The site on 2,5-didehydrogluconate reductase poses a problem of mixed chemistry: acidic side chains dominate its helices and loops, but arginines lie among them and there is little exposed hydrocarbon to bury. Here a 65-residue, three-helix minibinder is set against that surface. All structures and binding effects described are computer predictions, not measurements.

Target sequence: MTLTTQHFGVNIPVLGFGTWQLKGDDAHRCVEAALNAGYRHIDTAQAYENEQFVGRGLRDSGLKRNDYFLTTKVWTSAFHEDDLQESVRQSLSRLGVDDVDLLLLHWPNDEVPLEETITALNDARDLGLTRHIGVSNFPSAQFDEAVKLSRAPILCNQVEYHPMIDQSVLLENANAHGSALTAYCPLAQGKVFQNETIRDIAERHGKSPAQIVMRWFIQQPNVIAIPRSSSEAHIQSNNDIHDFALEPDDMARITELKSLNQRIVDPDFAPDWDMPLAA

Starting binder: MSSSSSASLERLRRLVRLLRKAIREAADNGASSSFTAARMLERFRENNPDFTEEQFIELIRLLRS

Here is the predicted structure of the unmutated complex.
Amino acid sequence: MTLTTQHFGVNIPVLGFGTWQLKGDDAHRCVEAALNAGYRHIDTAQAYENEQFVGRGLRDSGLKRNDYFLTTKVWTSAFHEDDLQESVRQSLSRLGVDDVDLLLLHWPNDEVPLEETITALNDARDLGLTRHIGVSNFPSAQFDEAVKLSRAPILCNQVEYHPMIDQSVLLENANAHGSALTAYCPLAQGKVFQNETIRDIAERHGKSPAQIVMRWFIQQPNVIAIPRSSSEAHIQSNNDIHDFALEPDDMARITELKSLNQRIVDPDFAPDWDMPLAA
Amino acid sequence: MSSSSSASLERLRRLVRLLRKAIREAADNGASSSFTAARMLERFRENNPDFTEEQFIELIRLLRS
Repeated sequence: MTLTTQHFGVNIPVLGFGTWQLKGDDAHRCVEAALNAGYRHIDTAQAYENEQFVGRGLRDSGLKRNDYFLTTKVWTSAFHEDDLQESVRQSLSRLGVDDVDLLLLHWPNDEVPLEETITALNDARDLGLTRHIGVSNFPSAQFDEAVKLSRAPILCNQVEYHPMIDQSVLLENANAHGSALTAYCPLAQGKVFQNETIRDIAERHGKSPAQIVMRWFIQQPNVIAIPRSSSEAHIQSNNDIHDFALEPDDMARITELKSLNQRIVDPDFAPDWDMPLAA
Repeated sequence: MSSSSSASLERLRRLVRLLRKAIREAADNGASSSFTAARMLERFRENNPDFTEEQFIELIRLLRS
């Protein structure tokens, strides 16, 4: 069965399929391939402009609505109360569902008071547009504030996370609130394939570097990963990670790569990120 | 306490406004208003087990006014 992590009584599959940059028929095909390979967690967003194709993949899979965990995200331009509600109804129409499992704020937006946006997010849950709520790309202080303002639990913070970025602050931050940390770009856009430590561990296990990194993720408590691929073979192999385990020493060797601290996703509108924890 | 009751009343009024807006938009798109309202209220009750029966009755009363 699907491995899950539990937060606030909600079971969340720890391995999800990310759809960033999958467009049109590719999004449809890859979502269907992921579901056929055994993924039960699908992640999309309004900004990806692929929700209608993700929805087609879900319907063509033959799975029932409650057989999968579906996430979408509100883009920052729709953070006012009425705009948020309207944008989410449009997402549901494109996806072809009556609700999603998880609705995220895609990025912080300083132009809208956080209290207004968190109120709007909670109202979307109260209205049944989403079952659960969370945030993405929130530094620790903003995540603390979001939790304080929210009536419903903030299920997760979705951020860039892979072996080569130091997310010690946000891991500790989410865990302190009982929330999950969801890793986007979990393979560092392929940079993990060049790393000597990861390649060495992969050779010893007879696995790919991607499989080593995905295994490293699922062995961490309270962490979810959402790898993306347009390759059906990679979609399958990224999930084929349950027949081995990493020893504590190898887990530590991979975790130490965080000292490289190489951020990939840092658009001009991104917040000021947390400083790494002091040694 | 009284701040908790005030927050609950503000939430109720906000949700009434949002439900009315959703029902109106559905009607503008050709959906039956009574079917849309009934469906939305059923989902609302399911998603808000913390609402008391009295709060739910008040919600319905405000929606009909």

At the outset, binder helix 1 lays Leu15, Leu18 and Leu19 against target Leu127 and forms salt bridges through Arg11, Arg14, Arg17 and Glu25. Helix 2 reaches the target's Asp98 and Asp99 with Arg39 and Arg43. Each variant is compared with the reference, the best design up to that point. Substitutions are always in the binder, and residues numbered above 65 are always the target's.

The first variant combines K21A, N29Q, F44I and F56W, and its predicted affinity is higher. Phe44 in helix 2 rests on target Asp126, whereas Ile44 rests on Leu127, plausibly a better partner for a nonpolar side chain. Ala21 gives up only a glancing contact with Asp82, and positions 29 and 56 make no lasting contact. Binder Leu15 loses its packing on Asp123, and Leu19 on Leu127. No single substitution can be credited, and all four enter the reference.

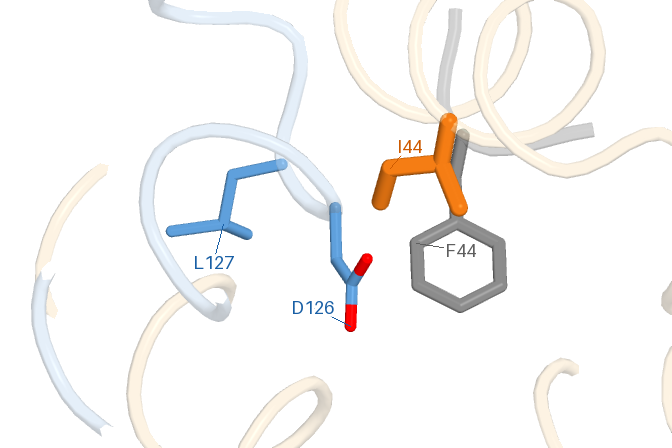
F44I beside target Asp126 and Leu127, with the old side chain in gray, the new one in orange and target residues in blue. Only one of the repeated predictions is pictured each time, with dashes for its possible hydrogen bonds; the text counts only contacts that most of the models share.

L18G with I57A is predicted to boost binding. Leu18 in helix 1 packs against target Glu81, Gln85, Asp123 and Leu127, while glycine only grazes Gln85, Arg89 and Leu127. Binder Ala22 also stops packing on Arg89, and Arg14 comes near the like-charged Arg151. The contacts do not explain the gain, though leucine may be a poor fit among such polar neighbors. Ala57, off the interface in helix 3, could also contribute. Both are carried forward.

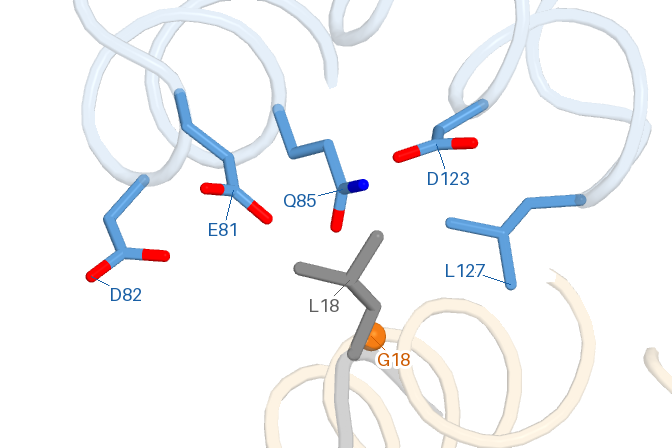
L18G with target Glu81, Asp82, Gln85, Asp123 and Leu127.

With R14T, G18F, A21Q and I44Y, predicted affinity is much lower. No reliable binding pose emerges, so any explanation rests on the reference's contacts. Threonine cannot reproduce the salt bridge from Arg14 to target Asp123 and is probably too short to pack on Thr119. The other three substitutions add bulk near Leu127 and Arg89, where it may not fit. The reference stands.

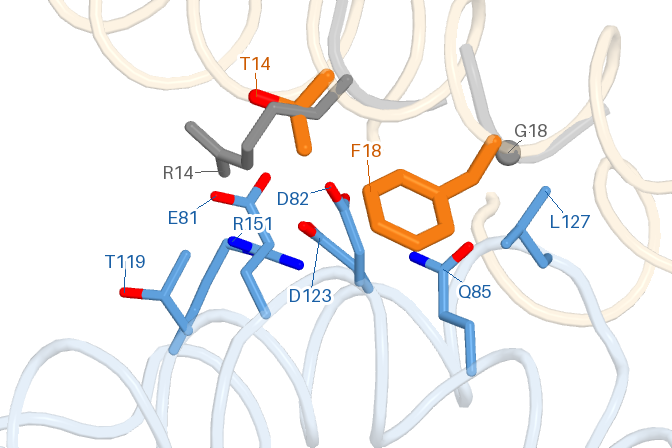
R14T and G18F, laid onto the reference pose, with target Glu81, Asp82, Gln85, Thr119, Asp123, Leu127 and Arg151.

S4E, T52G and I60D together raise predicted affinity. None of these positions holds a contact with the target before or after, so the effect is presumably indirect. Binder Leu15 regains its packing on Asp123, and Arg39 now packs on Asp98 and hydrogen-bonds to its backbone. Arg11 loses its salt bridge to Asp126, but it also moves away from target Arg125, as Arg14 does from Arg151, which may ease repulsion. This variant becomes the reference.

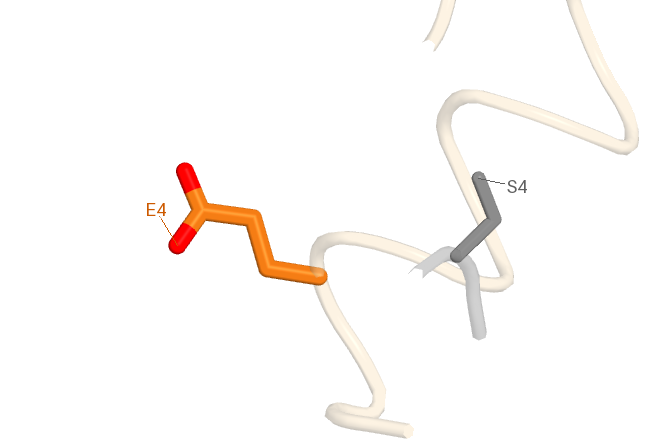
S4E, with the old binder laid onto the new pose and no target residue near enough to draw.

Combining L15F, E25V and M40F is predicted to diminish binding sharply, and the complex cannot be modelled with confidence. In the reference, Leu15 nestles against target Asp123, Asp126 and Leu127, and Met40 meets Leu127 from helix 2. Rigid rings at both positions may crowd that small patch. Valine also removes the charge with which Glu25 pairs with Arg89. None is kept.

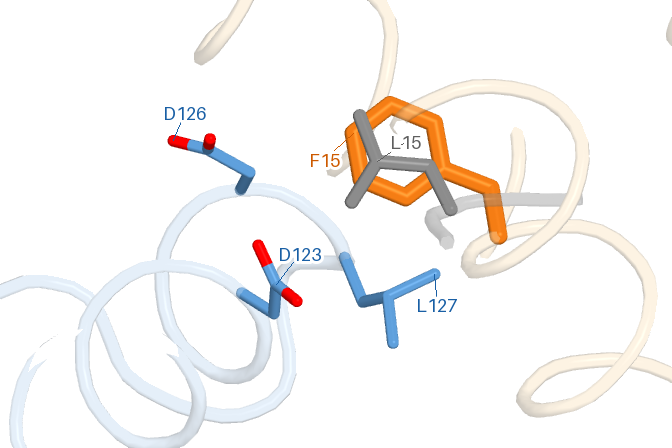
L15F beside target Asp123, Asp126 and Leu127.

For G18L, A22D, M40Y and N47Y, predicted affinity is far lower. The restored Leu18 packs on target Asp123 and Leu127, and Asp22 forms a salt bridge with Arg89, but binder Glu25 loses its own hold on that arginine. Tyr40 leaves Leu127 and only brushes Arg89. Asn47 in the reference hydrogen-bonds with Arg125 and Arg151 and packs on Arg125 and Asp126. Tyr47 keeps a backbone hydrogen bond to Arg125 but otherwise turns to Asp99, Gly128 and Arg131. The new contacts apparently fail to repay those they displace, and the variant is set aside.

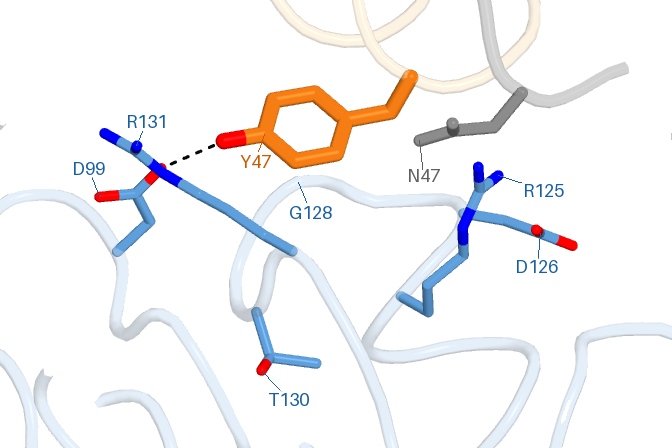
N47Y among target Asp99, Arg125, Asp126, Gly128, Thr130 and Arg131.

L15Q, R43H and N47S bring a large drop in predicted affinity, with no dependable pose. Glutamine puts a polar amide where Leu15 covers target Leu127. Histidine may not reach Gly128 as Arg43 does, and serine may be too short to match the hydrogen bond from Asn47 to the Arg125 backbone. Any of these could be responsible, and the reference is unchanged.

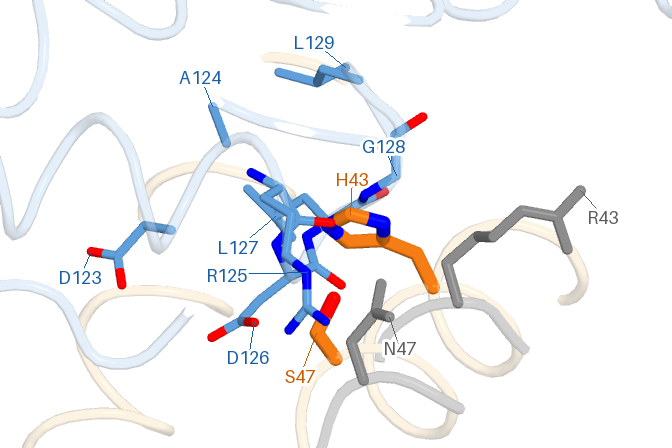
N47S and R43H, laid onto the reference pose, along the target stretch from Asp123 to Leu129.

The pair R43Q and N48A is predicted to diminish binding greatly, and the binder's placement becomes uncertain. Arg43 lies against target Gly128, and Asn48, in the loop after helix 2, hydrogen-bonds to Arg151. Alanine has no side-chain group for such a bond, while glutamine removes a positive charge facing an acidic surface. These modest-looking contacts may matter, though the two effects cannot be separated. Neither substitution is retained.

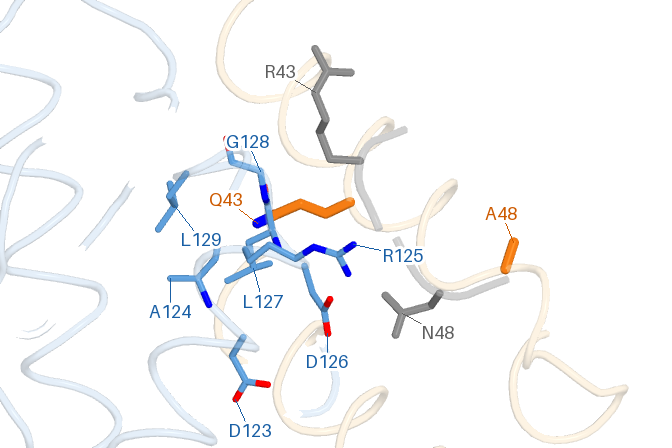
R43Q and N48A, laid onto the reference pose, beside target residues Asp123 through Leu129.

Predicted affinity is higher with L9F, E10A, A31K and S34D. Positions 9 and 10 are in helix 1, position 31 is in the following loop and position 34 is in helix 2. None engages the target steadily in either design, so contacts offer no explanation. Alanine favors helices, and an aspartate near the start of a helix can stabilize it, so the binder's own fold may benefit. All four join the reference.

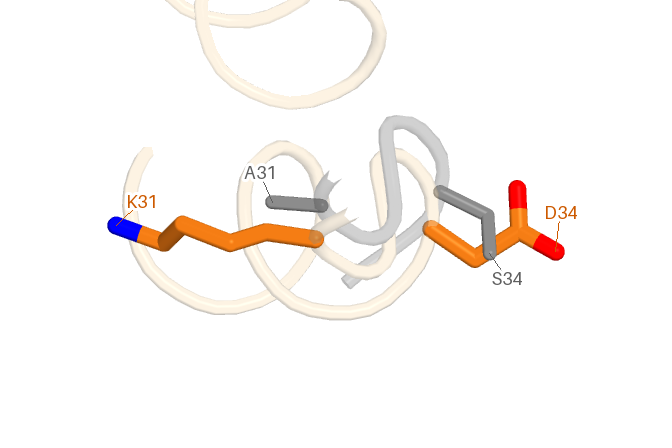
A31K and S34D, with no target residue close enough to be shown.

A variant carrying R11K, R17T, R39D and R43Y has much lower predicted affinity and no trustworthy pose. In the reference, Arg17 bridges target Glu81 and Asp82, which threonine cannot do. Arg39 pairs with Asp99 and hydrogen-bonds to the backbones of Asp98 and Gly128, so aspartate there would probably be repelled. The packing of Arg11 on Arg151 and of Arg43 on Gly128 is also at risk. The reference keeps its arginines.

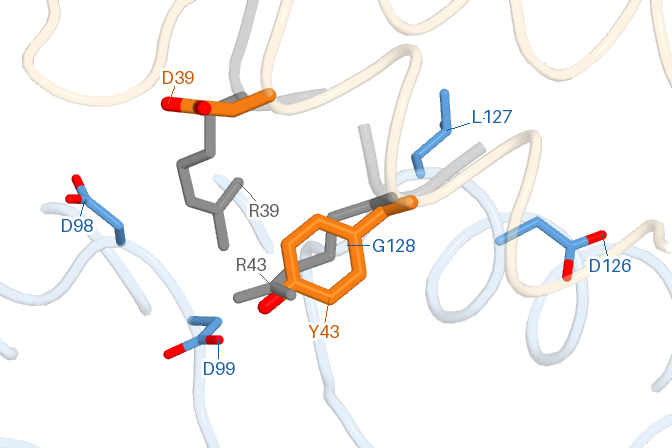
R43Y and R39D, laid onto the reference pose, with target Asp98, Asp99, Asp126, Leu127 and Gly128.

R11K, L15A, R39E and N47Y are likewise predicted to diminish binding severely, leaving the pose unresolved. Glutamate is longer than aspartate but brings the same negative charge toward target Asp98 and Asp99. Alanine strips away most of the side chain that Leu15 lays on Leu127, and tyrosine cannot copy the amide bond that Asn47 offers the Arg125 backbone. Lys11 keeps its charge, but its part is hidden among these changes. None goes forward.

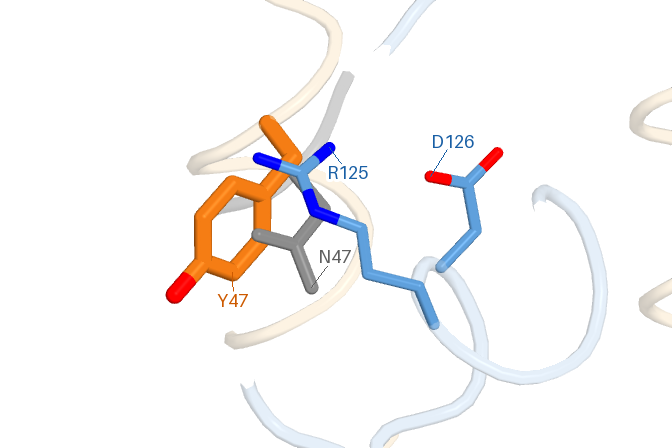
N47Y, laid onto the reference pose, next to target Arg125 and Asp126.

With A21M, E25R, N48M and D50I, predicted affinity falls steeply and no convincing complex forms. The likeliest cause is the charge reversal at position 25, which turns a salt bridge with target Arg89 into a meeting of two positive groups. Met21 adds bulk near the same arginine. Binder loop residues Asn48 and Asp50 only skim Arg151 in the reference, but nonpolar replacements may suit that charged neighbor poorly. The reference holds.

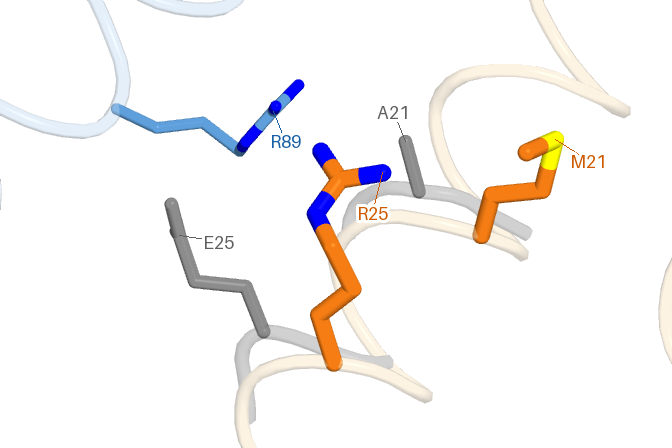
E25R and A21M, laid onto the reference pose, near target Arg89.

The set R11Y, L15F, A22I and E25N gives far lower predicted affinity, again without a credible pose. Asparagine is polar but cannot form the salt bridge that Glu25 makes with target Arg89, and isoleucine enlarges a position that just reaches this arginine. Phe15 may again overfill the space by Leu127, while Tyr11 replaces the arginine lying against Arg151. These substitutions are dropped.

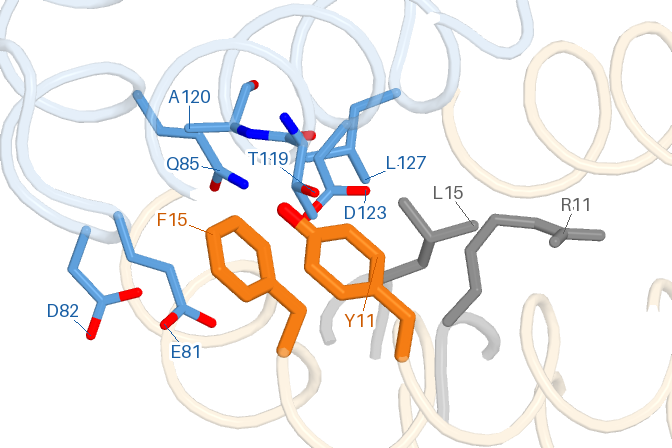
R11Y and L15F, laid onto the reference pose, with target Glu81, Asp82, Gln85, Thr119, Ala120, Asp123 and Leu127.

L12V, R24Q and L59F leave predicted affinity about the same. None of the three positions, in helices 1 and 3, keeps a contact with the target. Binder Arg11 gains a salt bridge to Asp126, while Leu15 loses its packing on Asp123 and Ile44 loses a backbone hydrogen bond with Asp126. These shifts may roughly cancel, and the reference is retained.

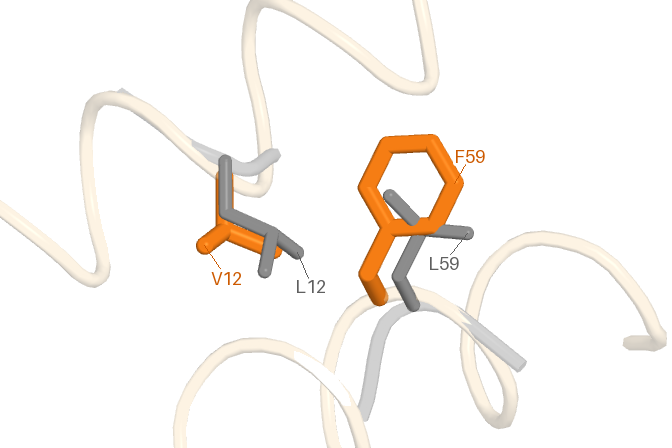
L12V and L59F, with no target residue within drawing distance.

Together, R11N, A22L and E25D are predicted to diminish binding heavily, and no pose can be assigned reliably. Aspartate preserves the charge of Glu25 but is one carbon shorter, so reach to target Arg89 may matter too. Alternatively, Leu22 may obstruct that arginine, or Asn11 may miss the packing on Arg151, since flat guanidinium groups can stack despite their like charges. Nothing is carried forward.

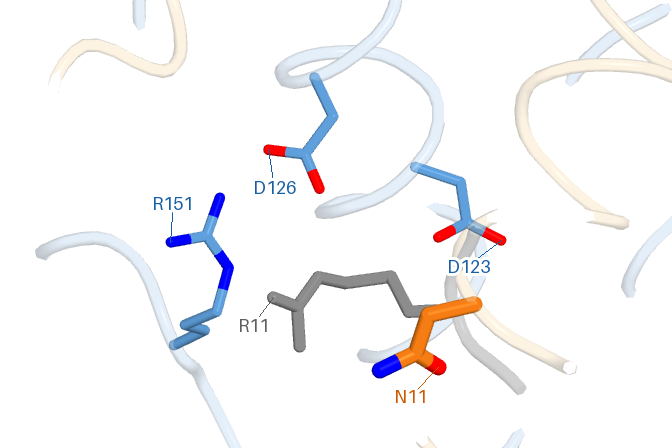
R11N near target Asp123, Asp126 and Arg151.

Predicted affinity is much lower for A37E with L63F. Neither position, in helix 2 and helix 3 respectively, has a steady target contact before or after, yet the binder shifts on the site. Arg11 leaves target Arg151 for salt bridges with Glu81 and Asp123, and Leu12 comes to rest on Asp126. Arg14 loses both Thr119 and Asp123. The larger side chains may disturb how the binder's helices pack together, and the variant is not adopted.

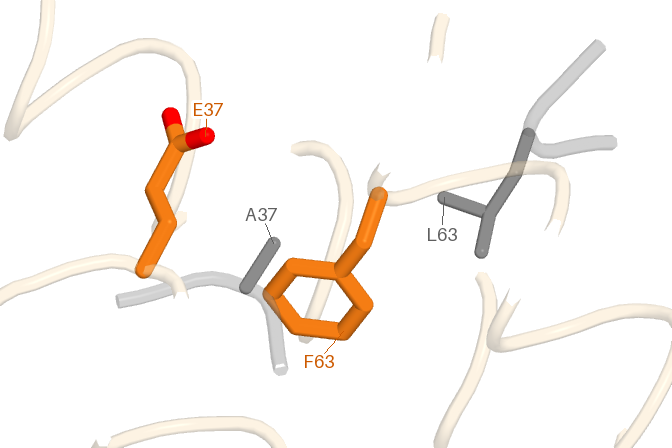
A37E and L63F, with no target residue near enough to appear.

The best design overall is the reference reached with L9F, E10A, A31K and S34D, which also carries K21A, N29Q, F44I, F56W, L18G, I57A, S4E, T52G and I60D. Its predicted affinity is far higher than the starting binder's, and its interface is modelled with confidence.

Final binder: MSSESSASFARLRRLVRGLRAAIREAADQGKSSDFTAARMLERIRENNPDFGEEQWAELDRLLRS

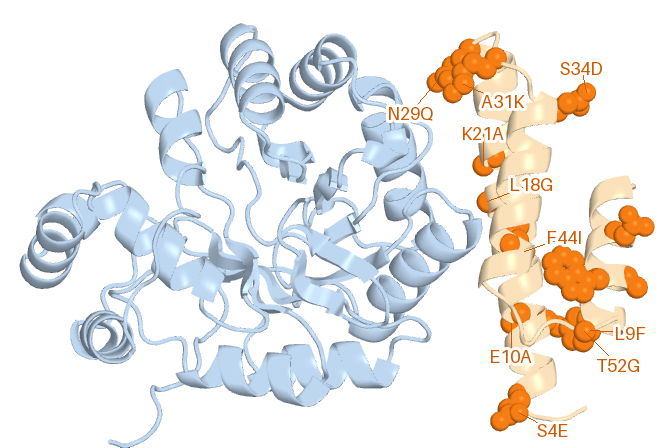
The whole final complex, with the target in pale blue, the binder in pale orange and side chains that differ from the start as orange spheres.

The predictions favor a compact nonpolar patch on target Leu127, made by binder Leu15, Met40 and Ile44 and ringed by matched charges. Those charges are Arg14 for Asp123, Arg17 for Glu81 and Asp82, Arg39 for the Asp98 and Asp99 loop, and Glu25 for Arg89. They also favor keeping Asn47 against the Arg125 backbone, Arg43 on Gly128, and Arg11 and a polar residue 48 near Arg151, with small side chains at positions 18, 21 and 22. They disfavor aromatic rings around Leu127, acids at position 39, and a shorter, neutral or positive residue at 25. Because the substitutions come in groups, each preference is an inference. Positions away from the interface deserve care as well, since changes there can move predicted affinity in either direction.